Q: How can a binder suit a surface where hydrophobic side chains sit among charges and exposed backbone? The target is the flagellar protein FliL, and the binder is a 73-residue helical miniprotein.

Target sequence: MRKLTNMLVLIMLLGCGLSSSFHAQAEDGAPKDYAYFGFEPDIITNYISKQSKKIGYVRITMEIMVASPDHIAIIEHHAPLLRAAVVEVLGEQDELKVKSPTGKSEIRELCFETINRLLKEETGQELAVSLLFTKYIYH

Starting binder: DDERRERRRRRILRLMAIVFAFFDGILERINRLIDRAHERGDERRLRRYFALYRFMARLKAAITRELLEELRA

A: It must cover nonpolar patches while giving buried polar groups partners. All structures and binding effects here are computed, not measured.

Q: What do R54T and L68M do in the binder's second helix?

A: Predicted affinity falls sharply. Thr54 loses arginine's hydrogen bond to FliL's Asn46 and hardly reaches its Val87, while Met68 still lies against its His77 and His78. Binder Tyr53 and Arg72 also lose hydrogen bonds. Lost reach at 54 may matter, but neither change is isolated.

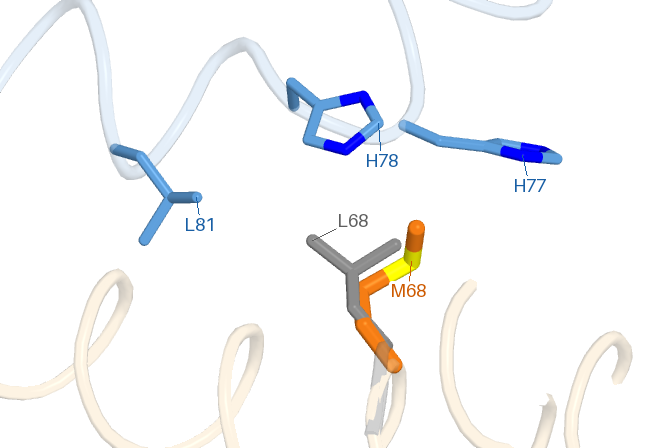
L68M beside target His77, His78 and Leu81, with the old side chain gray, the new orange and target residues blue. Throughout, dashed lines are the polar contacts of just the one model drawn; the description keeps to bonds found in a majority of the models.

Q: And F20H, in the first helix?

A: Predicted affinity holds about steady, and the baseline stays. The more polar ring keeps contact with FliL's Pro80 but leaves its His77, which binder Leu13 now meets, perhaps compensating.

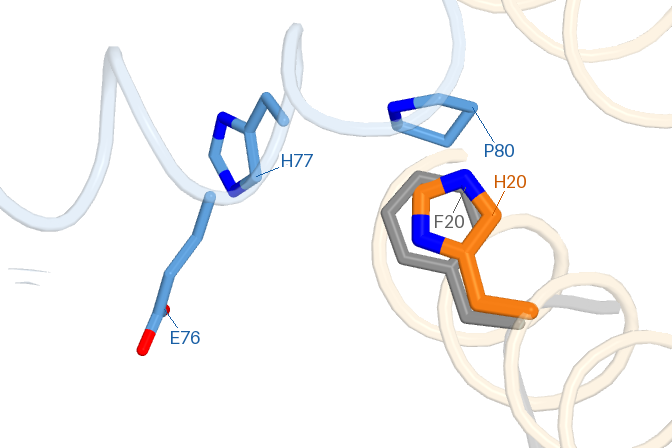
F20H near target Glu76, His77 and Pro80.

Q: What about A61L, in the second helix?

A: It is predicted to impair binding severely. Ala61 rests against FliL's Leu81. Leucine may fit poorly there, but the variant has no reliable modelled pose to explain the loss.

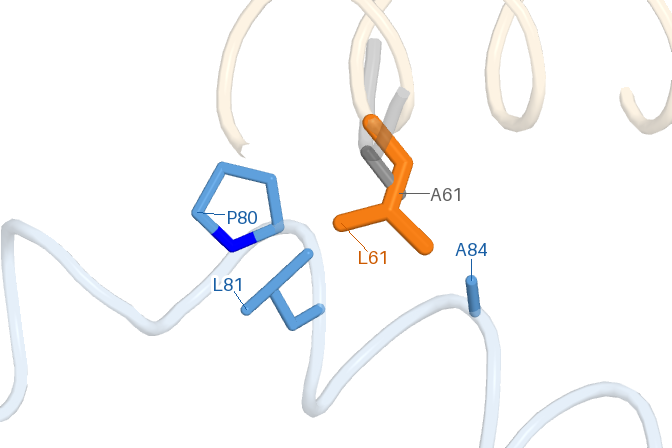
A61L overlaid on the earlier pose, with target Pro80, Leu81 and Ala84.

Q: How does E43Q fare on that helix?

A: Predicted binding is essentially unchanged, so Glu43 stays. Both side chains touch FliL's Lys54, and the hydrogen bond to its Ile55 backbone persists, suggesting the charge is dispensable.

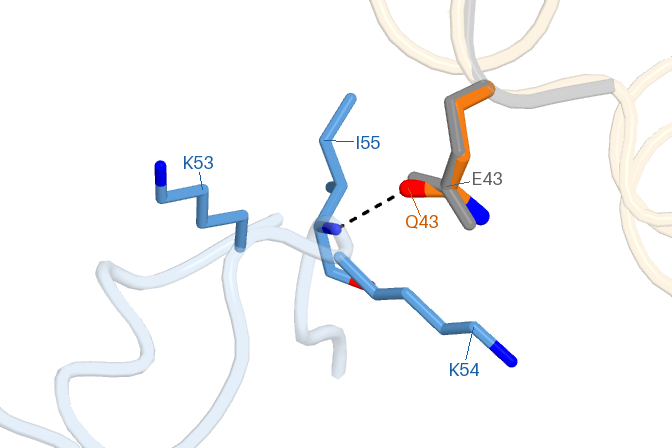
E43Q beside target Lys53, Lys54 and Ile55.

Q: What about E28A with D35E, in the first helix?

A: Predicted affinity rises, and this variant becomes the baseline. Ala28 still touches FliL's Pro41, and Glu35 keeps the salt bridge to its Arg59. Glutamate's extra reach may ease that pairing, though the contacts don't reveal which change helps.

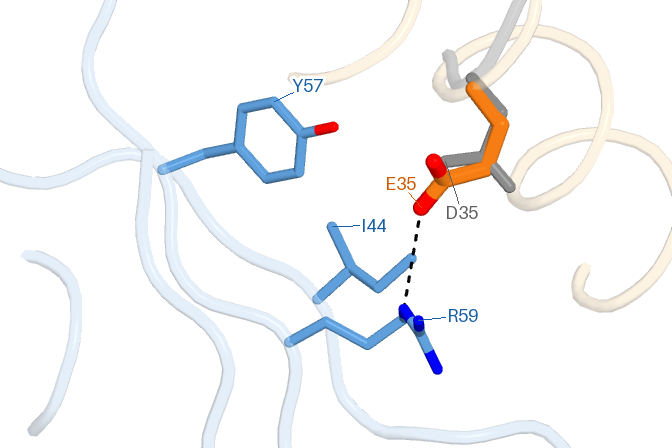
D35E with target Ile44, Tyr57 and Arg59.

Q: And R54Q with R65L?

A: The pair is computed to be unfavorable. Gln54 only grazes FliL's Asn46 and Val87, losing the hydrogen bond. In this baseline, Arg65 forms a salt bridge with target Glu122; leucine cannot, though it still meets target Leu81. Either loss could contribute.

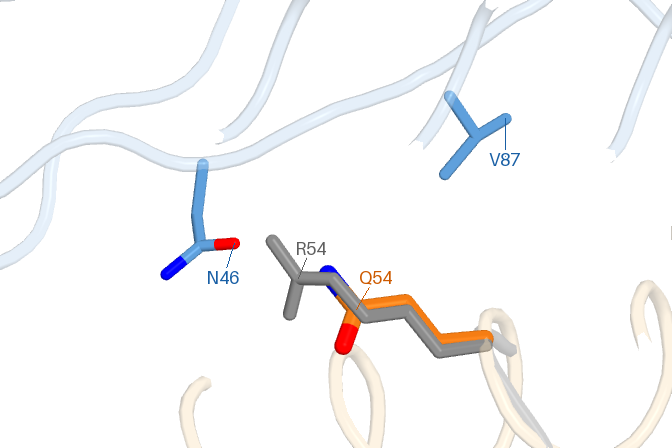
R54Q near target Asn46 and Val87, with the old binder overlaid on the new pose.

Q: What if R65L accompanies D24N?

A: Predicted affinity decreases steeply. Asn24 gains a hydrogen bond to FliL's Glu40 backbone, but the bridge to its Glu122 disappears, and binder Lys60 approaches the similarly charged target Arg83. Poorer electrostatics may outweigh the new bond.

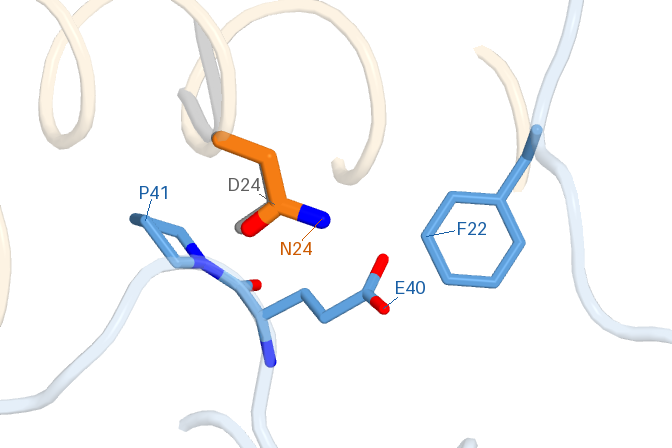
D24N near target Phe22, Glu40 and Pro41, with the old binder overlaid on the new pose.

Q: What does E43Q do on the current baseline?

A: It is computed to be neutral again and is not kept. The amide version preserves the contacts with FliL's Lys54 and Ile55.

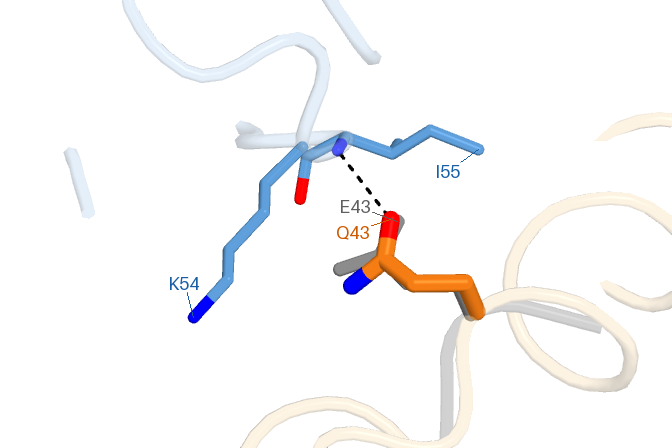
E43Q beside target Lys54 and Ile55, with the old binder overlaid on the new pose.

Q: How about D24Q with R65T?

A: Together they are predicted to impair binding greatly. Position 24 shifts from FliL's Pro41 to its Glu40. Short, uncharged Thr65 loses the bridge to target Glu122 and most contact with target Leu81. Binder Tyr53 also loses its bond to the target backbone, so several causes are plausible.

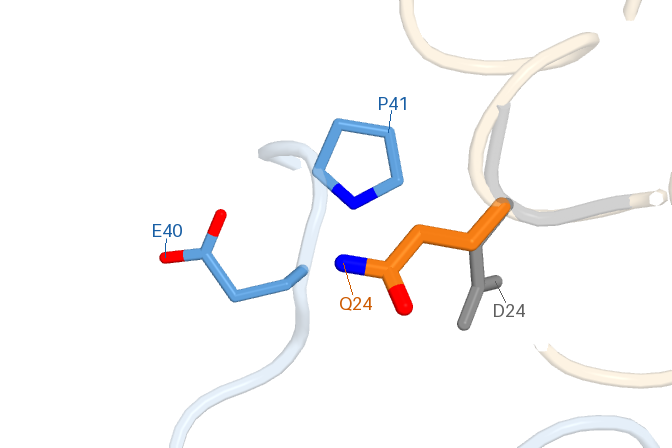
D24Q with target Glu40 and Pro41.

Q: And Y53F with L68I?

A: Predicted affinity falls a long way. Tyr53, in the second helix, hydrogen-bonds to FliL's Asp42 backbone and Arg83. Lacking the hydroxyl, phenylalanine loses both bonds and barely brushes target Ile44. Ile68 retains contact with target His78, making Y53F the likelier cause.

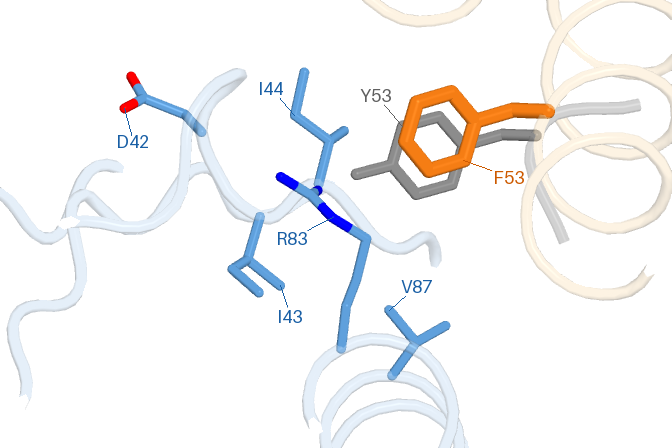
Y53F among target Asp42, Ile44, Arg83 and Val87.

Q: What does N31I do in the first helix?

A: Predicted affinity increases, and the change joins the baseline. Asn31 touches FliL's Ile44 and hydrogen-bonds to its Asp42 backbone. Isoleucine gives up that bond but nestles against target Pro41, Asp42, Ile44 and Arg59. Broader packing, with no amide to strip of water, probably repays the loss.

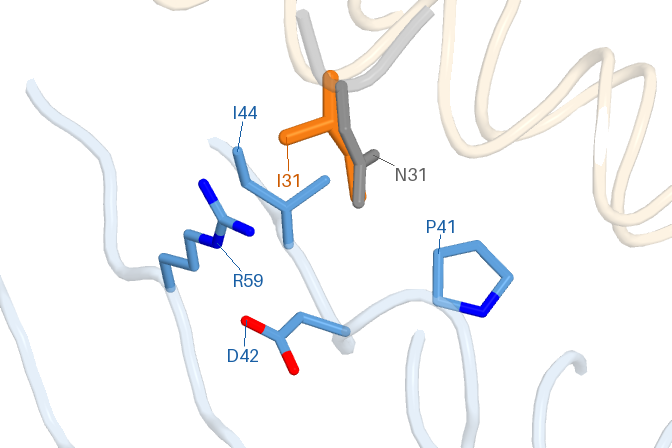
N31I among target Pro41, Asp42, Ile44 and Arg59.

Q: And K60I, in the second?

A: Predicted affinity barely moves, so Lys60 stays. Either residue leans on FliL's Pro80, suggesting that a hydrocarbon stretch suffices for this contact.

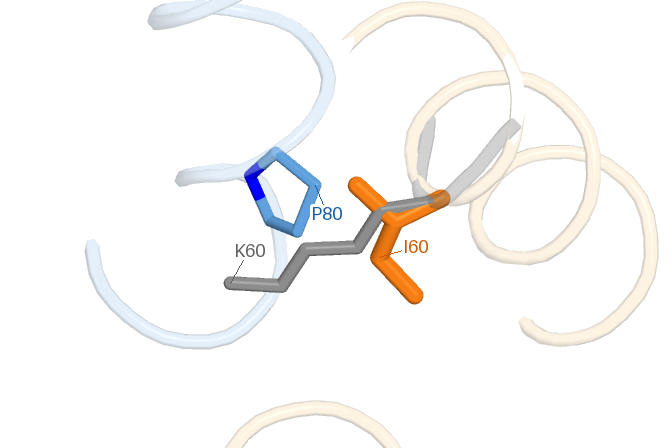
K60I beside target Pro80.

Q: What about E43F with A61Y?

A: This variant is computed to be unfavorable. Phe43 still touches FliL's Lys54 and Ile55 but loses the backbone hydrogen bond. Tyr61 reaches target Pro80 as well as Leu81, while binder Phe20, Thr64 and Arg65 lose contacts, perhaps displaced by the ring.

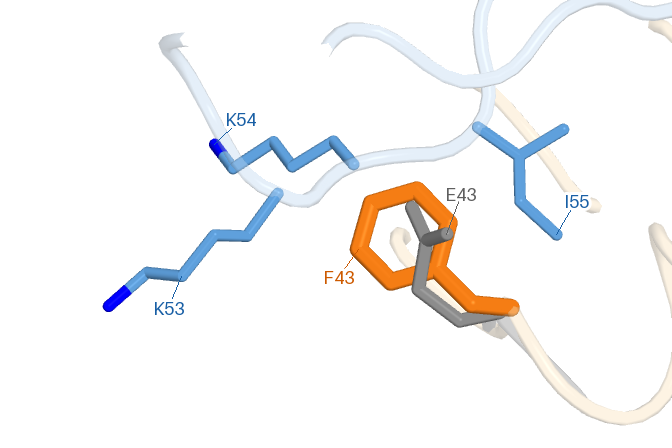
E43F near target Lys53, Lys54 and Ile55.

Q: How do E35I and L46F fare?

A: Predicted affinity decreases. Phe46, in the second helix, extends its contacts from FliL's Ile55 to its Asn46 and Tyr57. Ile35 meets that tyrosine too, but forfeits the salt bridge to target Arg59, and binder Ile31 and Ile34 lose contacts. The added packing apparently cannot compensate.

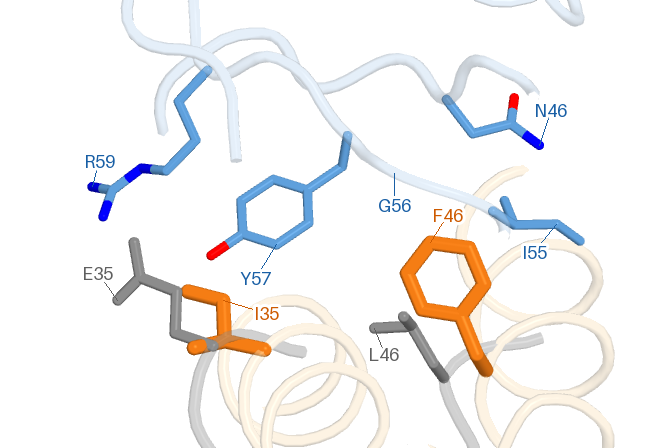
L46F and E35I with target Asn46, Ile55, Tyr57 and Arg59.

Q: And R58E with L68I?

A: There is no appreciable predicted change, and the baseline stands. Position 58 only skims FliL's Ala84 with either charge. Ile68 leaves target His77 but keeps His78. This tolerance further implicates Y53F in the earlier pairing.

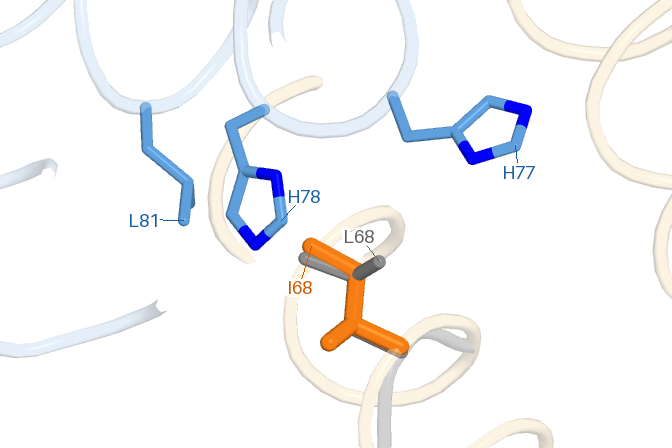
L68I beside target His77, His78 and Leu81.

Q: What about L27W with R65E?

A: They are computed to be strongly unfavorable. Glu65 puts a negative charge near FliL's Glu122, likely turning attraction into repulsion. Trp27 keeps leucine's contacts with target Pro41 and Arg83, but its first-helix neighbors Asp24, Ala28 and Ile31 lose contacts, so bulk may also contribute.

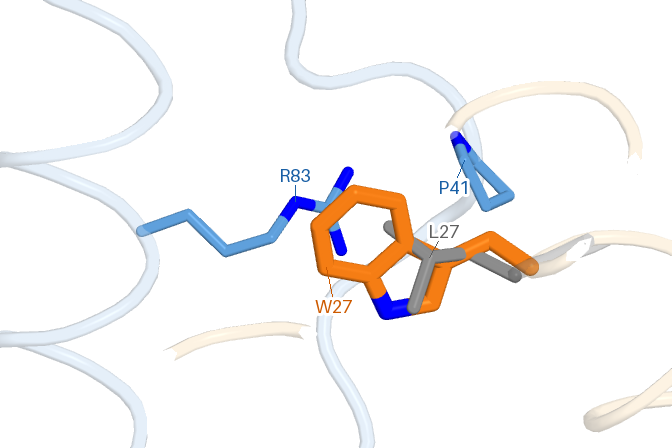
L27W with target Pro41 and Arg83.

Q: And E43T with A61G?

A: Predicted affinity falls. Thr43 still touches FliL's Ile55 but loses the backbone bond and the contact with its Lys54. Without alanine's methyl, Gly61 scarcely meets target Leu81 and may loosen the helix. The two effects can't be separated.

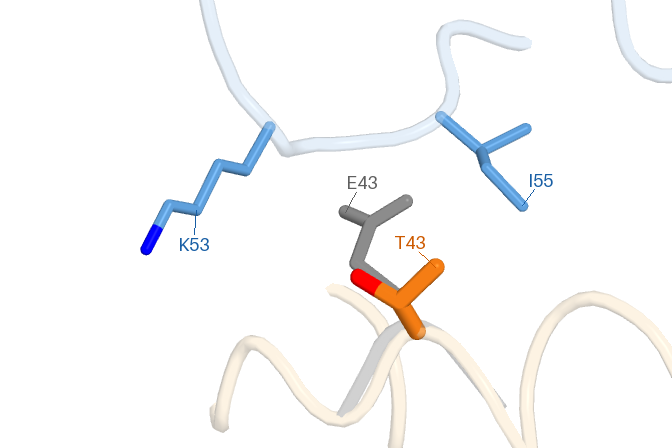
E43T near target Lys53 and Ile55, with the old binder overlaid on the new pose.

Q: Which design is best overall?

A: The one carrying E28A, N31I and D35E, which has higher predicted affinity than the start and a confidently modelled interface.

Final binder: DDERRERRRRRILRLMAIVFAFFDGILARIIRLIERAHERGDERRLRRYFALYRFMARLKAAITRELLEELRA

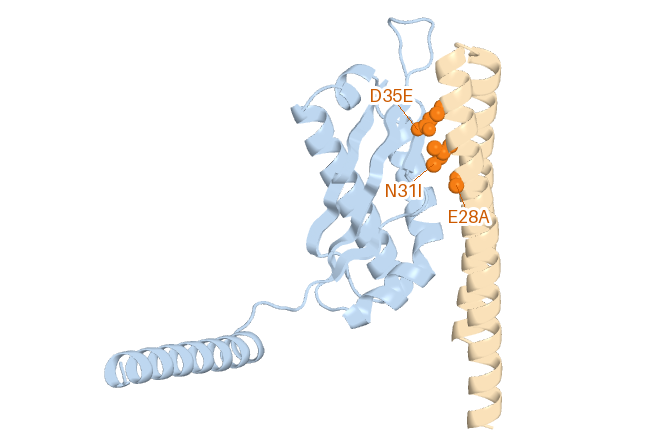
The final complex, with FliL pale blue, the binder pale orange and the changed side chains as orange spheres.

Q: So what does FliL want from a binder?

A: On the first helix, the predictions favor hydrophobic isoleucine at 31, against the patch around target Pro41 and Ile44. They also favor glutamate at 35, paired with target Arg59, together with alanine at 28.

On the second, they favor side chains that combine packing with polar bonds: Tyr53 for target Asp42 and Arg83, Arg54 for target Asn46 and Val87, and Arg65 for target Leu81 and Glu122. That evidence comes from paired changes. Alanine suits 61, and glutamate or glutamine at 43 preserves the bond to the target backbone. Positions 20, 58, 60 and 68 tolerate some variation.

The predictions argue against enlarging or removing the side chain at 61, dropping the hydroxyl at 53, shortening 54, or giving up the complementary charges at 35 and 65.